Side-chain changes in a minibinder against ribosomal silencing factor RsfS

The starting design was a helical minibinder of 87 residues that laid its first helix against RsfS from an unclassified Elusimicrobiota bacterium. Nothing was assayed: all structures and effects on binding were model predictions.

Target: MENTTKKIAPITLAKEAARLFWGKKGKKIVVLNVHKLTTIADYIVIGTVESSVQMATVYDFIAAHFKQKGCFQIERQQTKVEQSPNWRIMDYGSVIVNIMTQPTREFYSLEKIWHKARKLTFR

Starting design: GISREGLRLLYILLAALSNLRENPDPKEREEIFREKIEPLLDEVEKAGVSIEDVEEFVEEMAEVDEELKEIAEELLAAYREYKARKQ

Predicted complex (target, then binder):
Amino acid sequence: MENTTKKIAPITLAKEAARLFWGKKGKKIVVLNVHKLTTIADYIVIGTVESSVQMATVYDFIAAHFKQKGCFQIERQQTKVEQSPNWRIMDYGSVIVNIMTQPTREFYSLEKIWHKARKLTFR
Amino acid sequence: GISREGLRLLYILLAALSNLRENPDPKEREEIFREKIEPLLDEVEKAGVSIEDVEEFVEEMAEVDEELKEIAEELLAAYREYKARKQ
């Protein structure tokens, strides 16, 4: 056994994160398969929130769910951009979740740089 | 090689530059560059990203498509200029 105490396949983790995001009324939620495009992750989840309260709610709900399953975020050094009230990330190694306000999502346009990624259904 | 954090920052910077290049107003582009791009360049340097790392990133983006290659080349030019100003 070479790795990880996690028991969740990356695709399952990404889709569950997206469903939890949706359950907390997140908007424009996408799951992108990026494993052939980059080494930073296998899946990127992006969704939009409308307030700092909703951002915290989405973040806490997803984190609590995976904590109960023994899945924890990778500890990392965060940037000022990613620590702002308008953008939070959850880094599970093979899956990175982006929780963004609409203006921030429009400015960074992450879907443009991942335009070749297959979008997955999660519902 | 480049750290995972550094690579992630390059993708964020690529995305920001992609959006910026579509803004037709030179004065707005300059303002956005100062407000959004320069702080990201600071983070990229703090993450230990070398010019050579960005050159490799350009080649990786070229394998994806020509538009991403062009934006990555703009990133490389911006980072070179940033590093020259810091000396």

The first helix ran from the target's Ile40 and Asp91 to its Phe107 and Ile113. The second helix touched target Thr79, Val81 and Phe107, while binder residues 64 to 68 lay against the target's Ile113, His115 and Lys116.

The first design, L68A, shortened a fourth-helix leucine that rested on the target's Ile113. Predicted affinity fell relative to the starting design. Ala68 made no steady contact, which suggested that the leucine's nonpolar reach mattered.

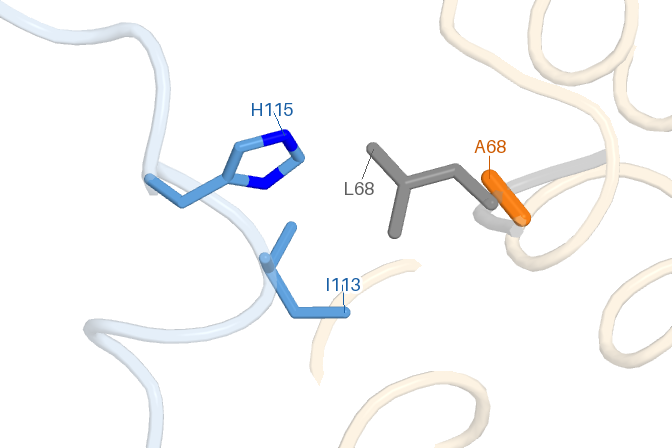
L68A beside target Ile113 and His115, with the old side chain gray, the new one orange and target residues blue. Throughout, dashed lines are the polar contacts of just the one model drawn; the text goes by what most predictions agree on, which may be fewer bonds.

L7Y replaced a first-helix leucine lying against target Ile40. The modelled complex formed about as readily. Tyr7 kept that contact, and its ring apparently added little.

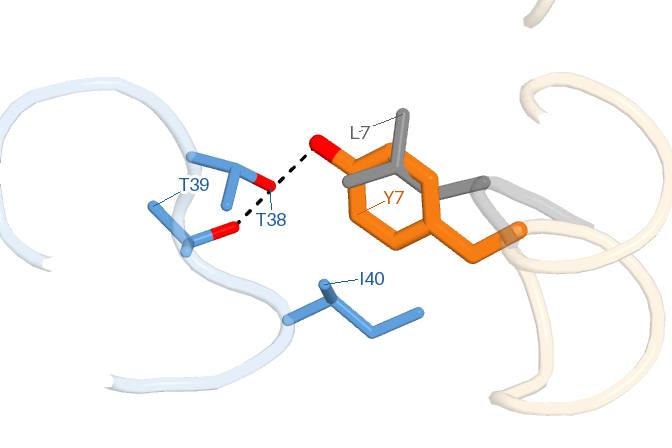
L7Y beside target Thr38, Thr39 and Ile40.

R4N+L7W changed the same leucine along with Arg4, which formed a salt bridge with target Asp91 and hydrogen bonds to the backbone of Ile40 and Gly93. This variant was predicted to be a far weaker binder than the best design so far. Trp7 still met Ile40, but Asn4 only grazed the target. The lost arginine bonds were the likelier cause, though the changes were not separated.

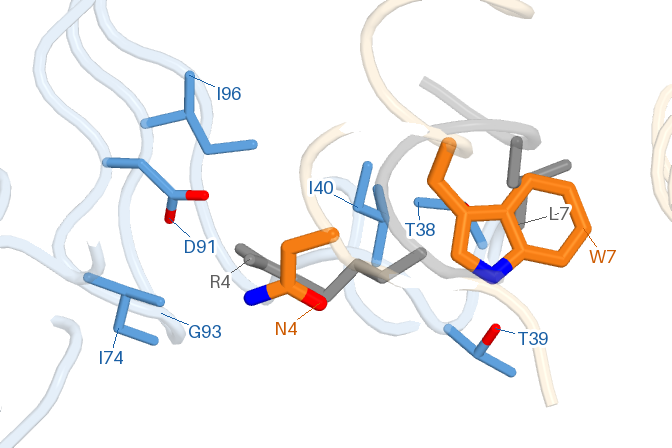
R4N+L7W near target Ile40, Ile74, Asp91 and Gly93.

L68R put a charged side chain in place of the leucine on target Ile113. With it in the sequence, computed affinity was lower. Arg68 hydrogen-bonded to target His115 and the Lys112 backbone but, like alanine, gave up Ile113. Polar bonds seemed a poor substitute for that nonpolar contact.

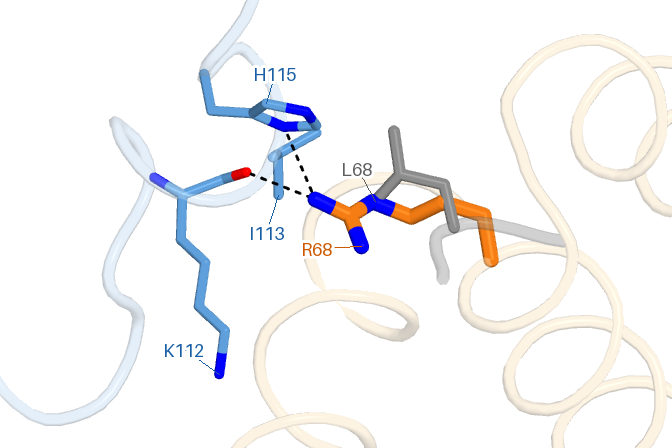
L68R beside target Lys112, Ile113 and His115.

L7Y+A15K combined the tyrosine near target Ile40 with a change to first-helix Ala15, which touched target Ile113. The pair sharply reduced predicted affinity, and the binder could not be placed with confidence. Since L7Y alone had been tolerated, the lysine was implicated, probably being too long and too charged for this nonpolar site.

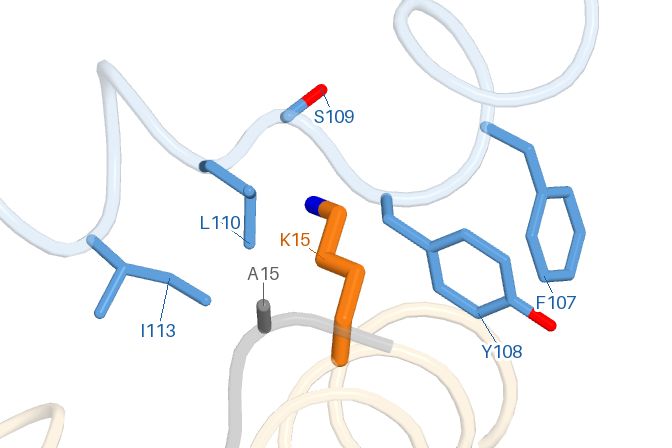
A15K near target Phe107, Tyr108, Leu110 and Ile113.

Y11I removed a first-helix tyrosine that hydrogen-bonded to target Thr38 and lay against Thr38, Ile113 and Trp114. In the model it appeared to enhance binding, and it was carried forward. Ile11 sat against target Ile40 and Trp114, and binder Val64 gained contact with target Leu37. A compact hydrophobic residue may have fitted this surface well enough to offset the lost hydrogen bond.

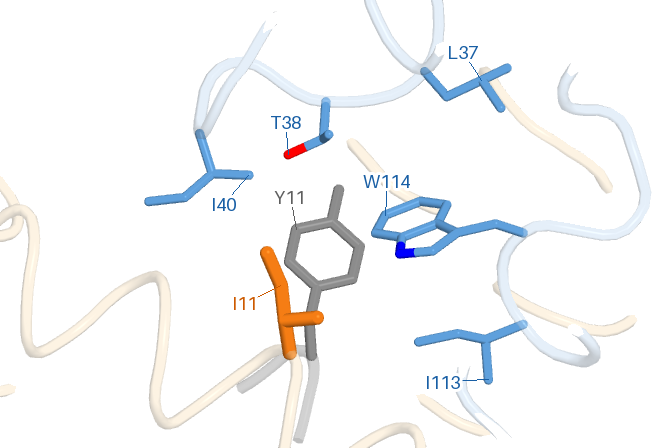
Y11I among target Leu37, Thr38, Ile40, Ile113 and Trp114.

S18H enlarged a first-helix serine that only brushed target Lys112 and Ile113. Relative to the best design so far, predicted affinity was essentially unmoved. His18 made fuller contact with both residues, so added contact alone did not imply a gain.

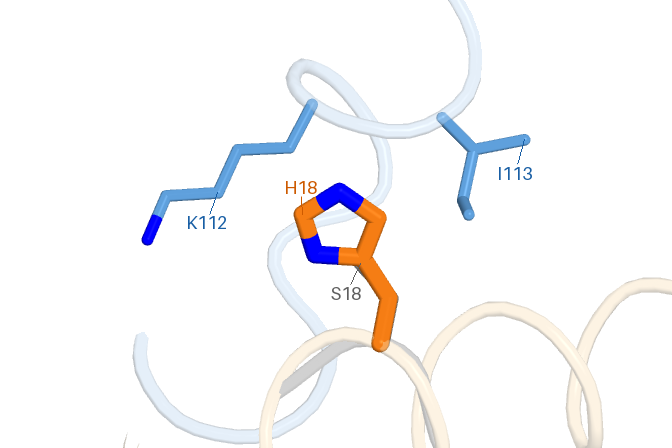
S18H beside target Lys112 and Ile113.

R4S removed the arginine that bonded to target Asp91, Ile40 and Gly93 and now also lay against Ile74. The complex was computed to form far less readily. Ser4 scarcely reached Asp91. This single change supported the inference that the site needed a long, positive side chain able to engage both a carboxylate and backbone carbonyls.

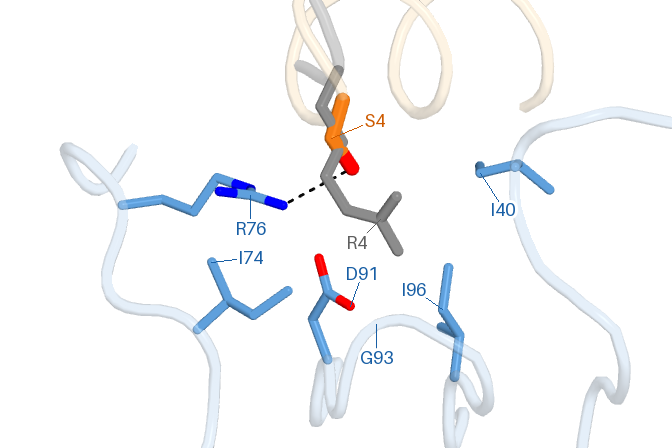
R4S near target Ile40, Ile74, Asp91 and Gly93.

V64I lengthened a third-helix valine that touched target Leu37 and hydrogen-bonded through its backbone to Lys116. The variant was a stronger predicted binder and became the best design so far. Ile64 kept both interactions, and binder Ala15 gained contact with target Tyr108. The extra carbon may have filled the space more snugly.

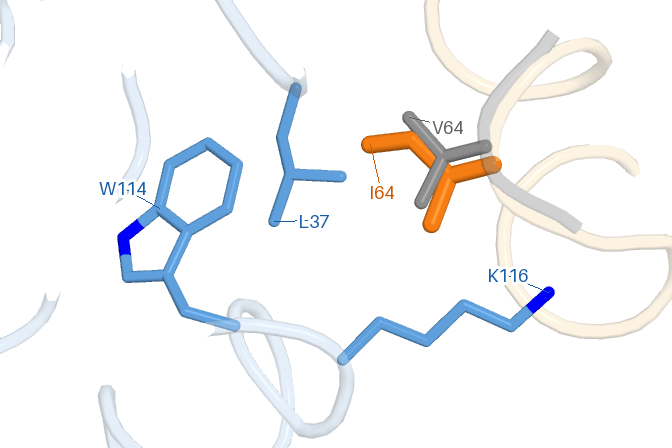
V64I beside target Leu37, Trp114 and Lys116.

N23E+D65S altered two binder loop residues: Asn23 had no steady partner, while Asp65 hydrogen-bonded to target His115. With both in place, expected affinity was much lower. Glu23 also found no partner, and Ser65 only skimmed target His115 and Lys116. Loss of the aspartate's bond was a plausible cause, but neither change was tested alone.

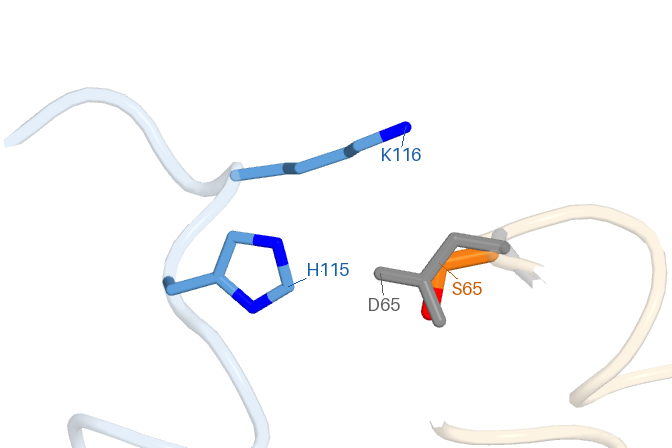
D65S beside target His115 and Lys116.

A84K changed a fourth-helix alanine with no steady contact with the target. It was affinity-neutral in the prediction. Lys84 likewise stayed clear of the interface, which probably explained the indifference.

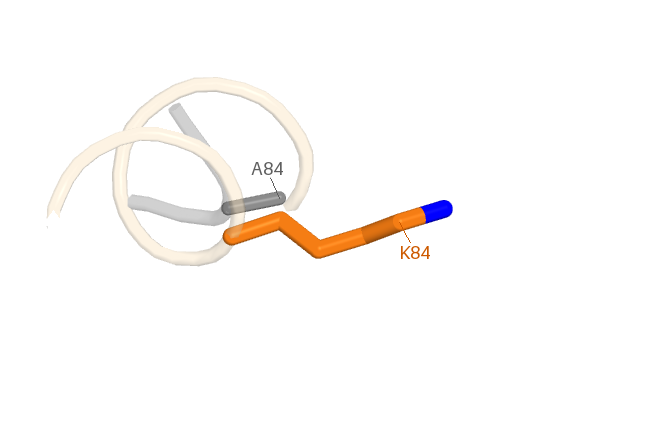
A84K, with no target residue close enough to be drawn.

I11Y+F33E restored tyrosine in place of the isoleucine on target Ile40 and Trp114, and replaced second-helix Phe33, which had no lasting target contact. The pair appeared to leave modelled binding about the same. Tyr11 regained its hydrogen bond to target Thr38, and Glu33 made no steady contact. Isoleucine's earlier advantage may have depended on its surroundings or been masked by F33E; the contacts did not settle this.

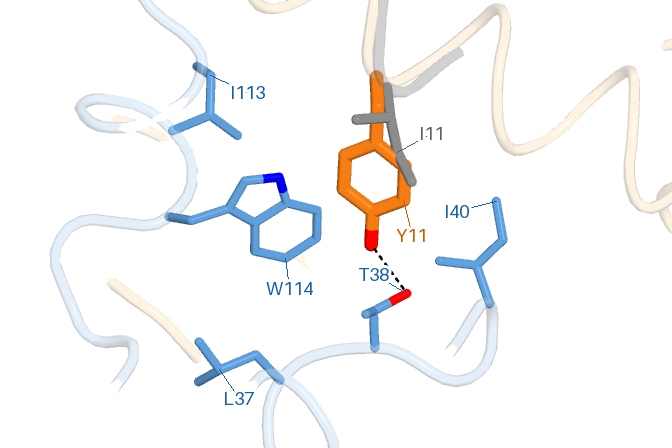
I11Y among target Leu37, Thr38, Ile40, Ile113 and Trp114.

I64Y placed an aromatic ring where isoleucine touched target Leu37 and made a backbone hydrogen bond to Lys116. Predicted affinity dropped against the best design so far. Tyr64 lay against target Lys36 and Leu37 but lost the backbone bond, although binder Asp65 gained a salt bridge to Lys116. The ring was probably too large to sit as valine and isoleucine had.

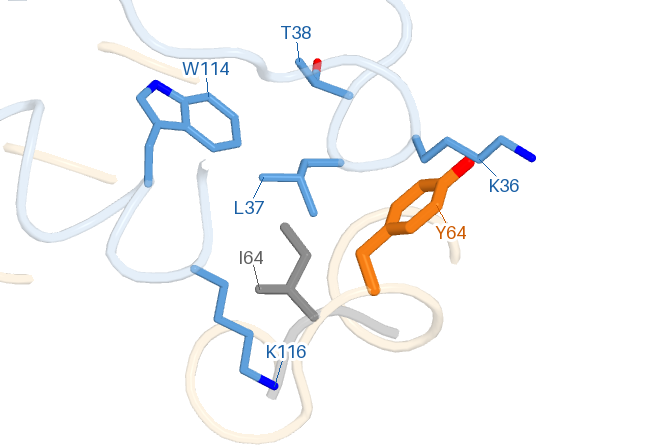
I64Y near target Lys36, Leu37, Trp114 and Lys116.

E43D shortened a second-helix glutamate resting on target Thr79 and Lys80. The predicted complex formed about as readily. Asp43 hardly reached either residue, suggesting that these contacts contributed little.

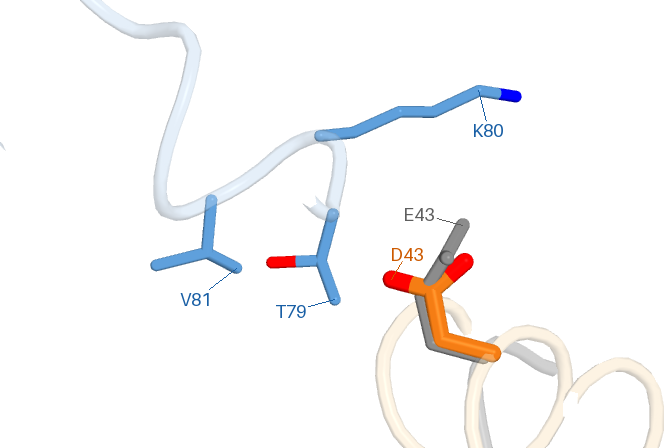
E43D beside target Thr79, Lys80 and Val81.

E5L+N19A changed two first-helix residues. Glu5 only grazed target Arg76 and Gln77, while Asn19 lay against target Phe107 and hydrogen-bonded to its backbone. The variant was computed to bind more strongly, and both changes were kept. Leu5 settled on target Gln77 and Thr79, Ala19 still touched Phe107, and binder Arg8 gained contact with target Ile40 and a hydrogen bond to the Gln77 backbone. Closer packing along this loop may have helped, but neither change could be credited alone.

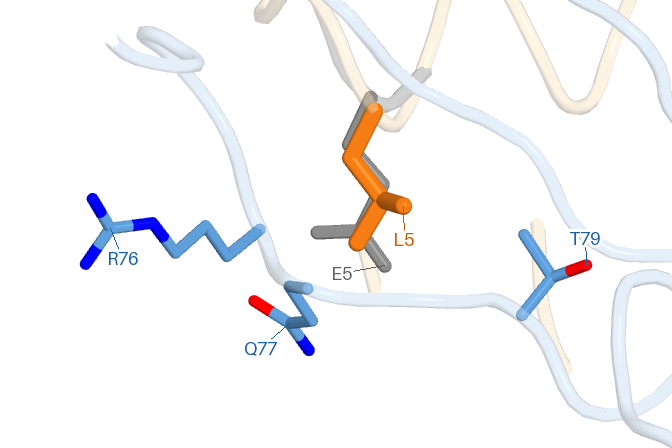
E5L beside target Arg76, Gln77 and Thr79.

A15F enlarged the alanine tucked against target Tyr108 and Ile113. With this change, predicted affinity was far lower. Phe15 additionally reached target Leu110 and Trp114, but binder Leu40 lost target Val81, and binder Glu60 lost target Thr38. The ring probably wedged the partners apart, and together with the lysine result this pointed to a limit on size.

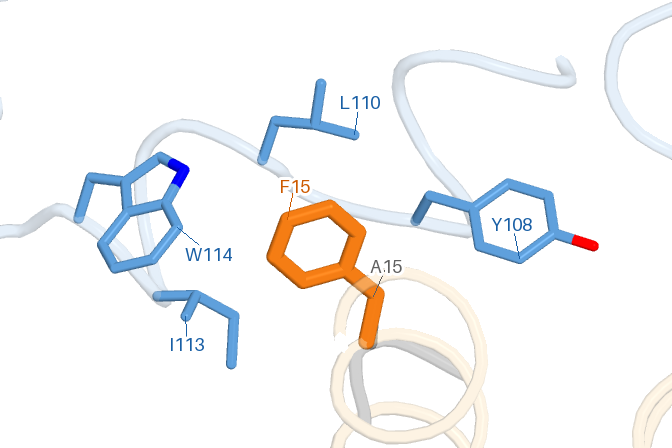
A15F among target Tyr108, Leu110, Ile113 and Trp114.

L7I exchanged the leucine on target Ile40 for its isomer. The change was predicted to be roughly affinity-neutral. Ile7 retained the contact, as tyrosine had, consistent with a site tolerant of different hydrophobic shapes.

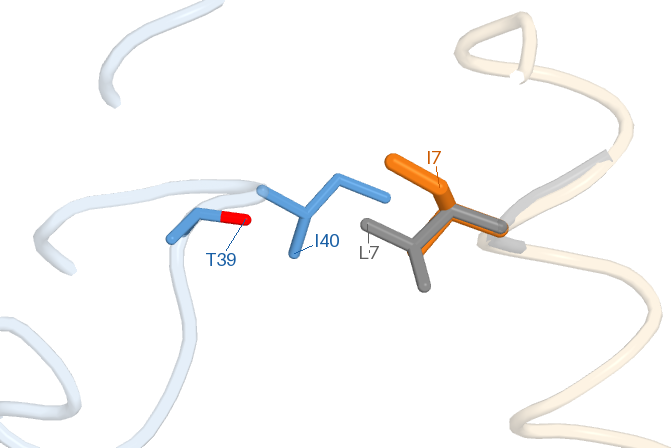
L7I beside target Thr39 and Ile40.

The best design overall carried E5L+Y11I+N19A+V64I. It had a confidently modelled interface and was predicted to bind far better than the starting design.

Final design: GISRLGLRLLIILLAALSALRENPDPKEREEIFREKIEPLLDEVEKAGVSIEDVEEFVEEMAEIDEELKEIAEELLAAYREYKARKQ

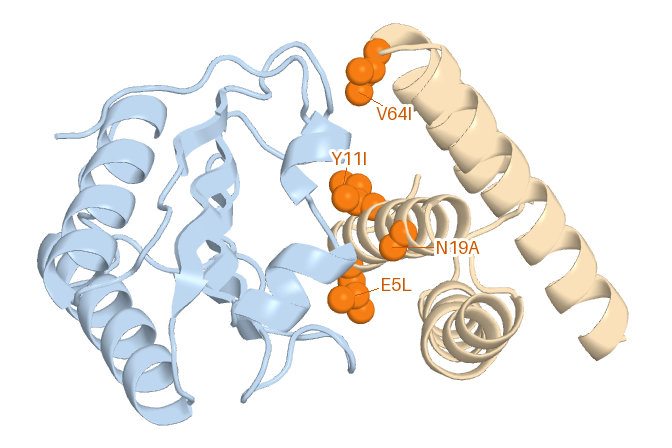
The final complex, with the target pale blue, the binder pale orange and side chains that differ from the start as orange spheres.

Taken together, the predictions favored a binder with arginine at position 4, reaching the target's Asp91 and nearby backbone, and a small residue at 15, against the target's Tyr108 and Ile113. They favored medium-sized aliphatic residues around the target's hydrophobic surface: leucine at 68 on Ile113, isoleucine at 64 on Leu37 and, less clearly, isoleucine at 11 on Ile40 and Trp114. Aspartate at 65 facing target His115, and leucine at 5 paired with alanine at 19, were supported only by combined changes. Binder positions 7, 18, 43 and 84 tolerated the changes tried singly. The predictions argued against shortening Arg4, adding bulk at 15, placing a large ring at 64, or trading the nonpolar contact at 68 for polar bonds.